The target is a type II toxin-antitoxin system HicA family toxin from Hyphomicrobiales.

Target sequence: MDKRDRFIAELRNEAKAQGLAFRVSKSKGKGGHATVWVGDRFTTLPSREIDPKTAAKIKKGLGLI

Starting antibody Fv, numbered sequentially along its heavy (H:) and light (L:) chains: VH: QVQLKESGPGLVAPSQSLSITCTVSGFSLTDYDVSWIRQPPGKGLEWLGVIYDDGFINYNSAFLSRLSISKDNSKSQVFLKMNSLQTDDTAIYYCVRHYDFALAVWGAGTTVTVSS VL: DVLMTQTPLSLPVSLGDQASISCRSSQSLVLADGRIVLEWYLQKPGQSPQLLIYKASNRFSGVPDRFSGSGSGTDFTLKINRVEAEDLGLYYCFQQLGRQATFGGGTKLEIK

Backbone model:
Amino acid sequence: MDKRDRFIAELRNEAKAQGLAFRVSKSKGKGGHATVWVGDRFTTLPSREIDPKTAAKIKKGLGLI
Amino acid sequence: QVQLKESGPGLVAPSQSLSITCTVSGFSLTDYDVSWIRQPPGKGLEWLGVIYDDGFINYNSAFLSRLSISKDNSKSQVFLKMNSLQTDDTAIYYCVRHYDFALAVWGAGTTVTVSS
Amino acid sequence: DVLMTQTPLSLPVSLGDQASISCRSSQSLVLADGRIVLEWYLQKPGQSPQLLIYKASNRFSGVPDRFSGSGSGTDFTLKINRVEAEDLGLYYCFQQLGRQATFGGGTKLEIK
């Protein structure tokens, strides 16, 4: 299991709860990062576990909180 | 080695449609995003749109009504179609492979002239 | 949409000079995870553009160390420590924040 998969699943569920589109890409062209889209916003996620402080910043940047 | 080659019509009459094919080699279109960019003579670069590895497309909003981007992953081809051409659509058209967000590998470009 | 303002439009230099090009965005180009989605490109005469700098300050492979990028947020600078003849051409900044990407208006680096 990818170290960030639990956080991606959390973001997907929160986007769904708010009726926002959700996309994620982990392809070779992302250079080891995942790109996550929520509606018109996006972020990148490193290939490591996301600490709670960074997780909160990411959710705010995606418009989920 | 990674290559992108644009192939277009050269000369197109006003009001007609433009079709350009970008043939790629050395990478899979399911792994990389590809953008279309143009440069009118003597002017700057203009981003037209991107087709993502997963097939989602973002267009430059100024072109949304007349621009279509698509791809065929199995043929390693990306397509640009633009309707209702006018003389100010004369430009060099590039397809470009992203790495992460960056425009890392450029085609040589194909010149399209819109003239009667 | 994010507006990109690039200055100067023309930058005449002598070979060996230091050159500095500015790019300003109407919105922060810093993602929530701290990444900066700002690149610099050079288009030499008669050639396709080429990537110089990504993430505002990282030199792309093969780019000489006389090129440096700096800035965060909305203000970005490309510097060329000692301009060489091969550095002449058109420079563009580029952002890809959200669904719309934009180039700056360009800077022509030329011999005065």

All structures and outcomes here are computer predictions, untested by experiment.

Could changing D to Y at H:31, D to L at H:53 and D to W at L:33 favor binding? H:D31 touches the target's S27, K28 and G29, H:D53 hydrogen-bonds to S25 and S27, and L:D33 to T44. No, the prediction is strongly unfavorable, and the mutant has no reliable placement. Larger, greasier side chains may disrupt these polar contacts, though no single change can be blamed.

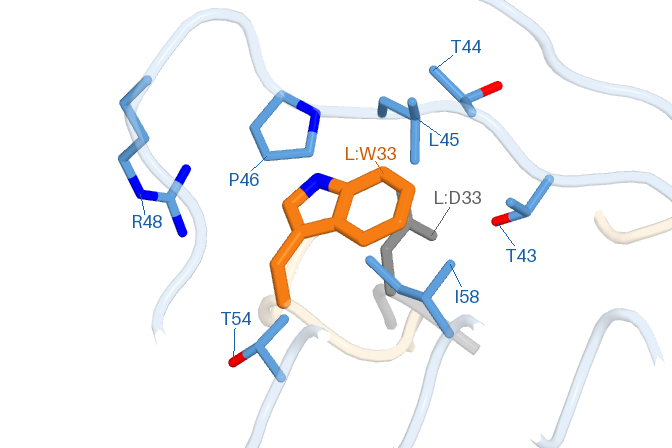
D to W at L:33 near target T43, T44 and I58, with the old side chain gray, the new one orange and target residues blue. The close-ups each come from a single predicted structure, whose polar contacts are dashed; the text follows the consensus of the predictions, so the two can differ.

Does D to H at H:31 alone retain, exceed or fall short of the starting design's predicted binding? The aspartate rests against K28 and bonds through its backbone to S27 and G29. The mutant retains it. Histidine keeps those contacts and also leans on S27, probably because backbone bonds depend little on the side chain. The change is not kept.

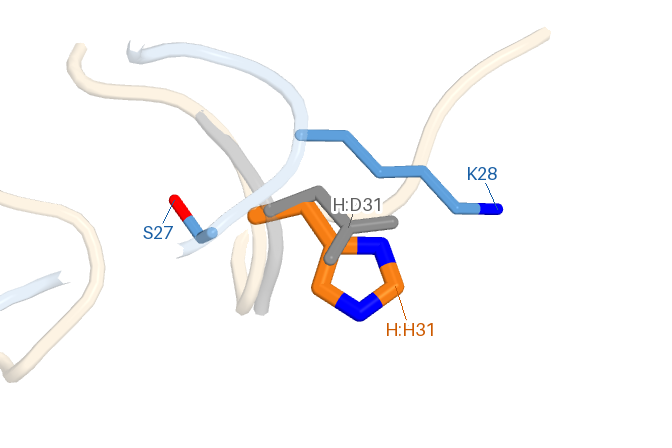
D to H at H:31, beside target S27 and K28.

Would I to T at H:57, H to N at H:98 and Q to R at L:96 be a gain or a loss? Neither heavy-chain residue touches the target consistently, and L:Q96 only grazes F42. A predicted loss. The contacts at these positions stay the same and do not explain it.

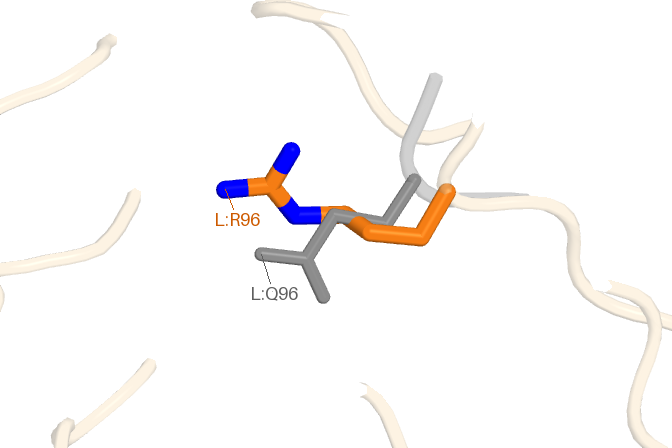
Q to R at L:96, with no target residue close enough to draw.

What about D to S at H:53, L to F at L:97 and G to N at L:98: gain, loss or wash? H:D53 bonds to S25 and S27, both light-chain residues brush F42, and L:G98 also brushes D40. A loss, as modelled. Serine bonds only to S27, the faint D40 contact disappears, and H:Y32 leaves K28. The shorter serine may be unable to bridge both target serines.

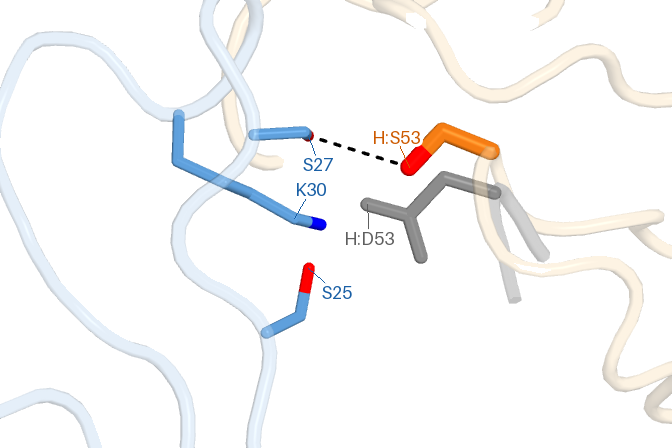
D to S at H:53, near target S25, S27 and K30.

Is F to I at H:56 likely to gain or lose affinity? The phenylalanine lies against the target's R23. It is predicted to lose a great deal, leaving no trustworthy pose. A flat aromatic ring probably suits arginine's charged group in a way that branched isoleucine cannot.

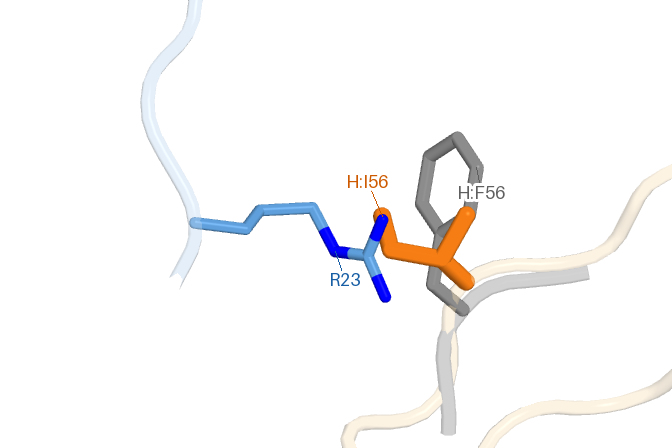
F to I at H:56, overlaid on the earlier pose beside target R23.

In the model, do T to D at H:30, Y to R at H:32 and R to M at L:35 tighten or loosen the complex? H:T30 grazes S27, H:Y32 packs against K28 and G29, and L:R35 against the target's H33 and T44. They loosen it greatly, and the pose becomes uncertain. Arginine beside K28 could be repelled, but that is only one candidate.

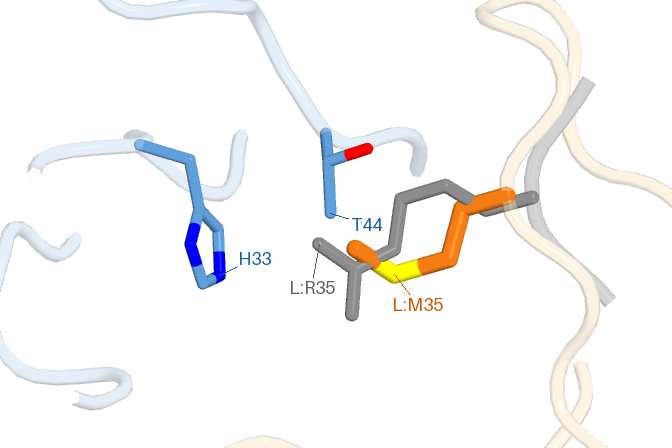
R to M at L:35, near target H33 and T44.

Could you call F to S at H:56, Y to L at H:99 and A to N at L:32 favorable? The original residues rest on R23, on G29 and G31, and on I58, respectively. No, they are very unfavorable in the prediction, with no dependable pose. Losing the H:56 ring may be enough, given the isoleucine result.

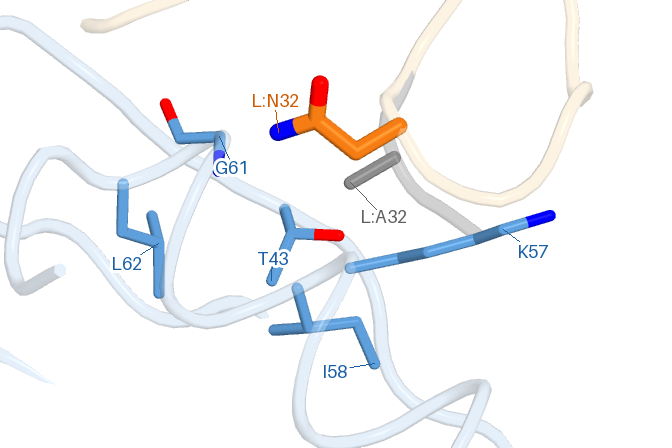
A to N at L:32, near target T43, I58 and G61.

How does predicted binding compare after D to Y at H:33, F to Y at H:101 and A to L at L:32? H:D33 forms a salt bridge with K30, H:F101 sits against F42 and T44, and L:A32 touches I58. It falls far short, and the model cannot settle on a placement. Removing a charge partner while enlarging all three residues is a plausible cause.

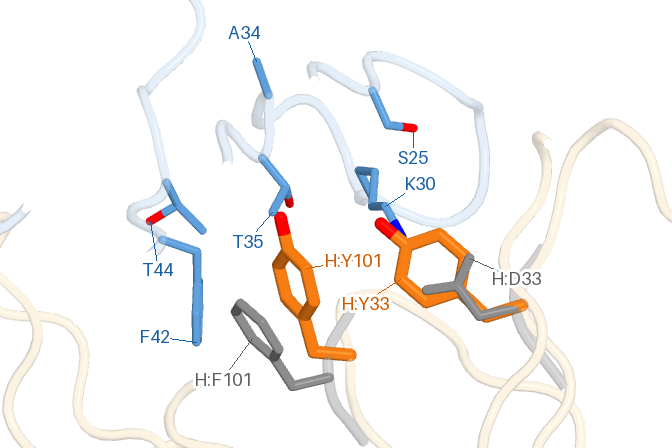
F to Y at H:101 and D to Y at H:33, overlaid on the earlier pose near target K30, F42 and T44.

Would D to Y at H:53 alone be a gain or a loss? Aspartate here bonds to S25 and S27. A large predicted loss, with no convincing pose. The site appears to need a compact hydrogen-bond acceptor, and tyrosine is probably too bulky.

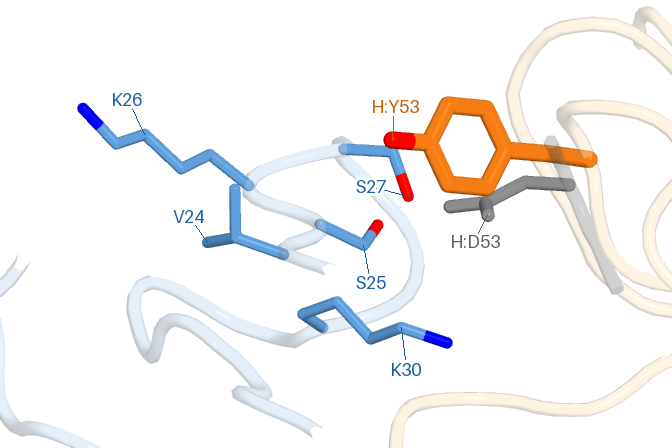
D to Y at H:53, overlaid on the earlier pose near target S25, S27 and K30.

Gain, loss or wash for A to P at L:32, D to N at L:33 and L to F at L:97? The old residues touch I58, bond to T44 and graze F42, respectively. A predicted gain, making this the best design so far. L:P32 packs against T43, I58 and G61. L:N33 bonds through its backbone to T43, bonds to T44's side chain and backbone, and touches I58. L:F97 still only skims F42, and L:R35 stops packing on T44. Proline may stiffen the loop while asparagine adds a hydrogen-bond donor, though neither is tested alone.

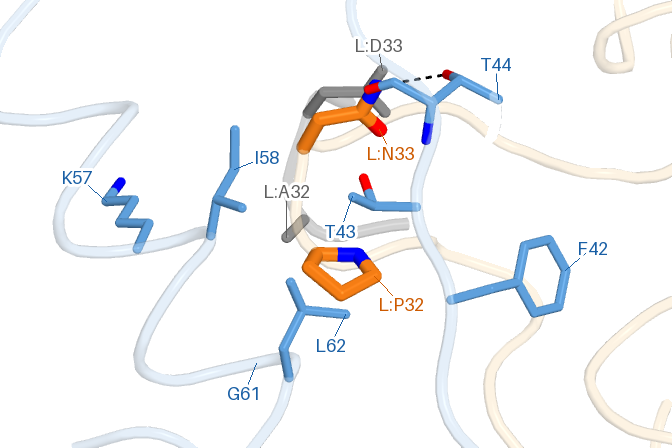
A to P at L:32 and D to N at L:33, near target T43, T44, I58 and G61.

Are D to K at H:53, N to F at L:33 and G to V at L:98 likely to raise or lower affinity? H:D53 holds S25 and S27, L:N33 engages T43, T44 and I58, and L:G98 brushes D40 and F42. Predicted affinity drops sharply, and no pose is credible. Lysine would bring positive charge near K30, and phenylalanine's ring cannot replace asparagine's bonds, so either could contribute.

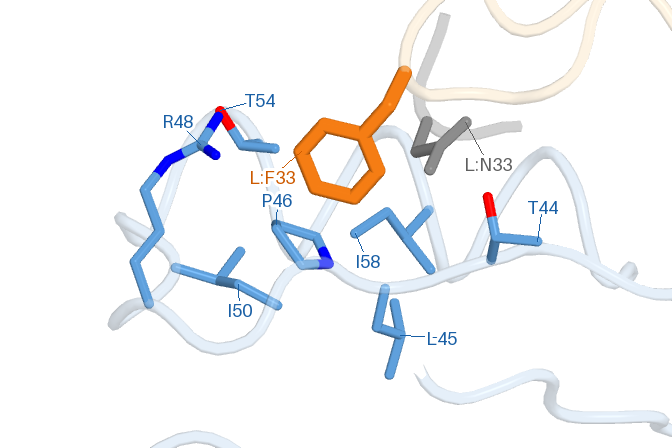
N to F at L:33, near target T44, P46 and I58.

Do Y to R at H:32, F to L at H:101 and N back to D at L:33 tighten or loosen the modelled complex? The aromatics cover K28 and G29, and F42 and T44, while the asparagine engages T43, T44 and I58. They loosen it severely, leaving the placement unresolved. The starting design tolerates L:D33, so suspicion leans toward the lost rings.

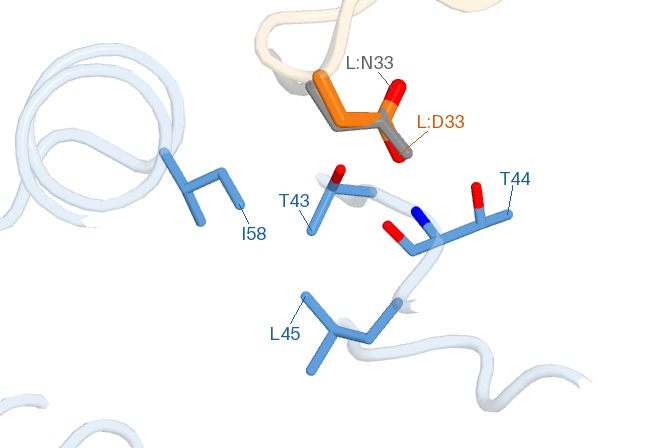
N to D at L:33, overlaid on the earlier pose near target T43, T44 and I58.

Could G to N at L:98 be favorable by itself? Glycine makes only glancing contact with D40 and F42. The prediction is neutral, and the change is not kept. Asparagine grazes just F42, suggesting that this edge position has room but gains little from it here.

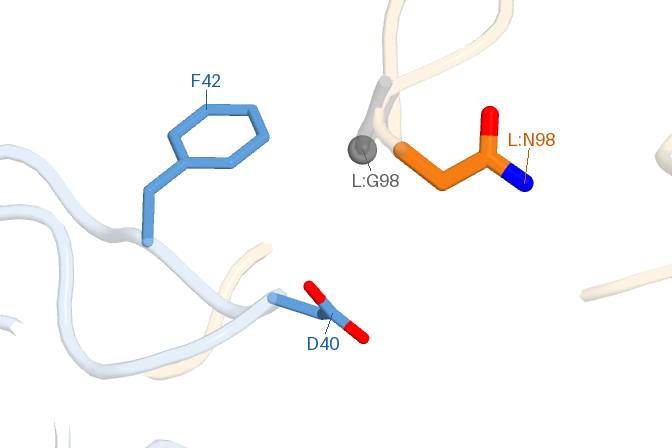
G to N at L:98, beside target D40 and F42.

Do T to Q at H:30, Y to W at H:52 and R to Y at L:35 match the best design so far? H:T30 grazes S27, H:Y52 rests on W37, and L:R35 now hydrogen-bonds to the target's H33. Predicted binding falls short. The heavy-chain contacts persist, but L:Y35 merely brushes H33 and T44, so the missing bond may matter.

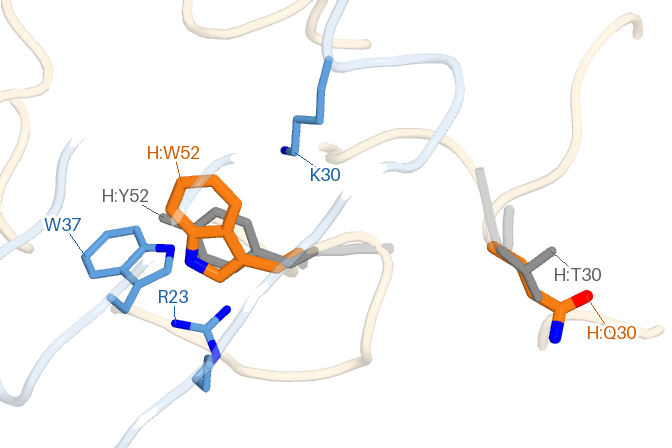
Y to W at H:52 and T to Q at H:30, with target R23, K30 and W37.

Would D to N at H:53, N to Y at L:33 and R to Y at L:99 be a gain or a loss? The first bonds to S25 and S27, the second engages T43, T44 and I58, and the third forms a salt bridge with D40. A large computed loss. H:N53 keeps only S25, and L:Y33 only T44. L:Y99 touches D40 and bonds to G39's backbone, but cannot pair charges. Weaker polar contacts at all three sites probably add up.

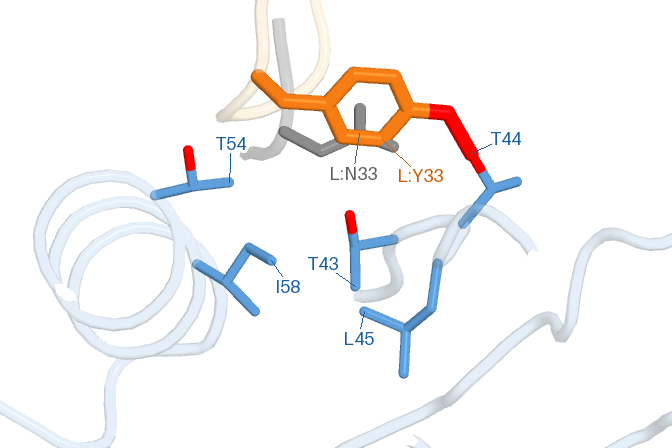
N to Y at L:33, near target T43, T44 and I58.

And Y to F at H:52, A to V at L:56 and G to N at L:98: gain, loss or wash? H:Y52 lies on W37, L:A56 has no lasting target contact, and L:G98 skims D40 and F42. A predicted gain, and all three carry forward. H:F52 keeps W37, L:V56 stays out of contact, and L:N98 packs against D40. L:N33 gains another bond to T43, and L:V37 meets F42. Since L:N98 alone is neutral, the other changes or the combination may be improving the fit.

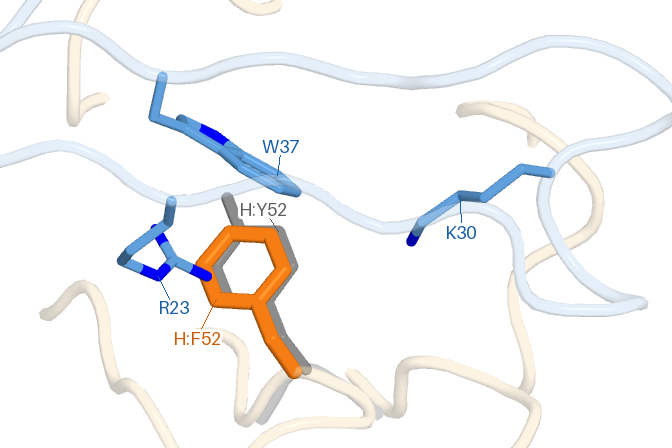
Y to F at H:52, with target R23, K30 and W37.

Is A to D at H:104 likely to gain or lose affinity? The alanine has no consistent target contact. It is predicted to gain, and the change is kept. Aspartate makes no steady contact either, but H:D53 gains a salt bridge to K30, H:D100 packs against K30, and H:Y99 against G29. The effect looks indirect, perhaps through loop shape or attraction to this lysine-rich stretch.

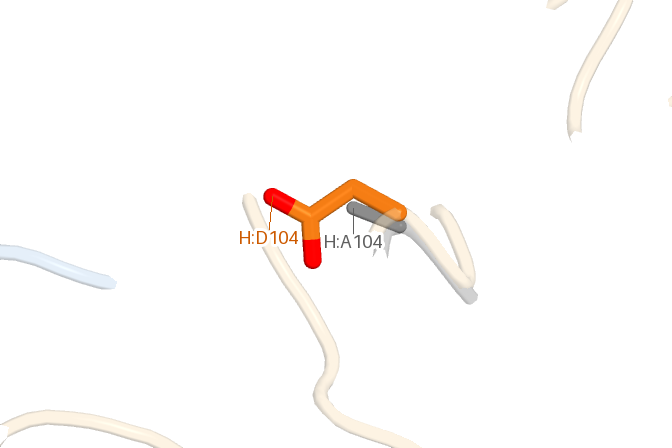
A to D at H:104, with no target residue close enough to draw.

This mutant is the overall best, with a confidently modelled interface and far better predicted binding than the start. It carries H:F52, H:D104, L:P32, L:N33, L:V56, L:F97 and L:N98.

Final sequence: VH: QVQLKESGPGLVAPSQSLSITCTVSGFSLTDYDVSWIRQPPGKGLEWLGVIFDDGFINYNSAFLSRLSISKDNSKSQVFLKMNSLQTDDTAIYYCVRHYDFALDVWGAGTTVTVSS VL: DVLMTQTPLSLPVSLGDQASISCRSSQSLVLPNGRIVLEWYLQKPGQSPQLLIYKVSNRFSGVPDRFSGSGSGTDFTLKINRVEAEDLGLYYCFQQFNRQATFGGGTKLEIK

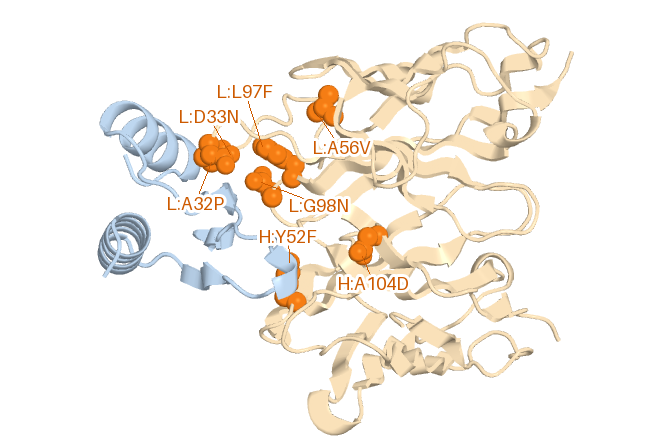
The final complex, with the target pale blue, the binder pale orange and the changed side chains as orange spheres.

The predictions favor acidic partners for this target's basic residues: H:D33 and H:D53 for K30, and H:D54 for R23, with H:D104 helping indirectly. H:D53 also bridges S25 and S27, and every mutant replacing it fares worse. Backbone bonds from H:31 and H:100 hold G29.

They also favor aromatic rings at H:56 against R23, H:52 against W37, H:32 and H:99 along K28 to G31, and H:101 against F42 and T44, although only H:56 is tested alone. On the light chain, the preferred combination is compact L:P32 against I58 and G61, polar L:N33 at T43 and T44, nonpolar L:L31 and L:V37 at F42, and positive L:R99 opposite D40.

The clearest things to avoid are bulk at H:53 and losing the ring at H:56. Evidence from combined changes also argues against aromatics at L:33, arginine at H:32 and removing the salt bridges.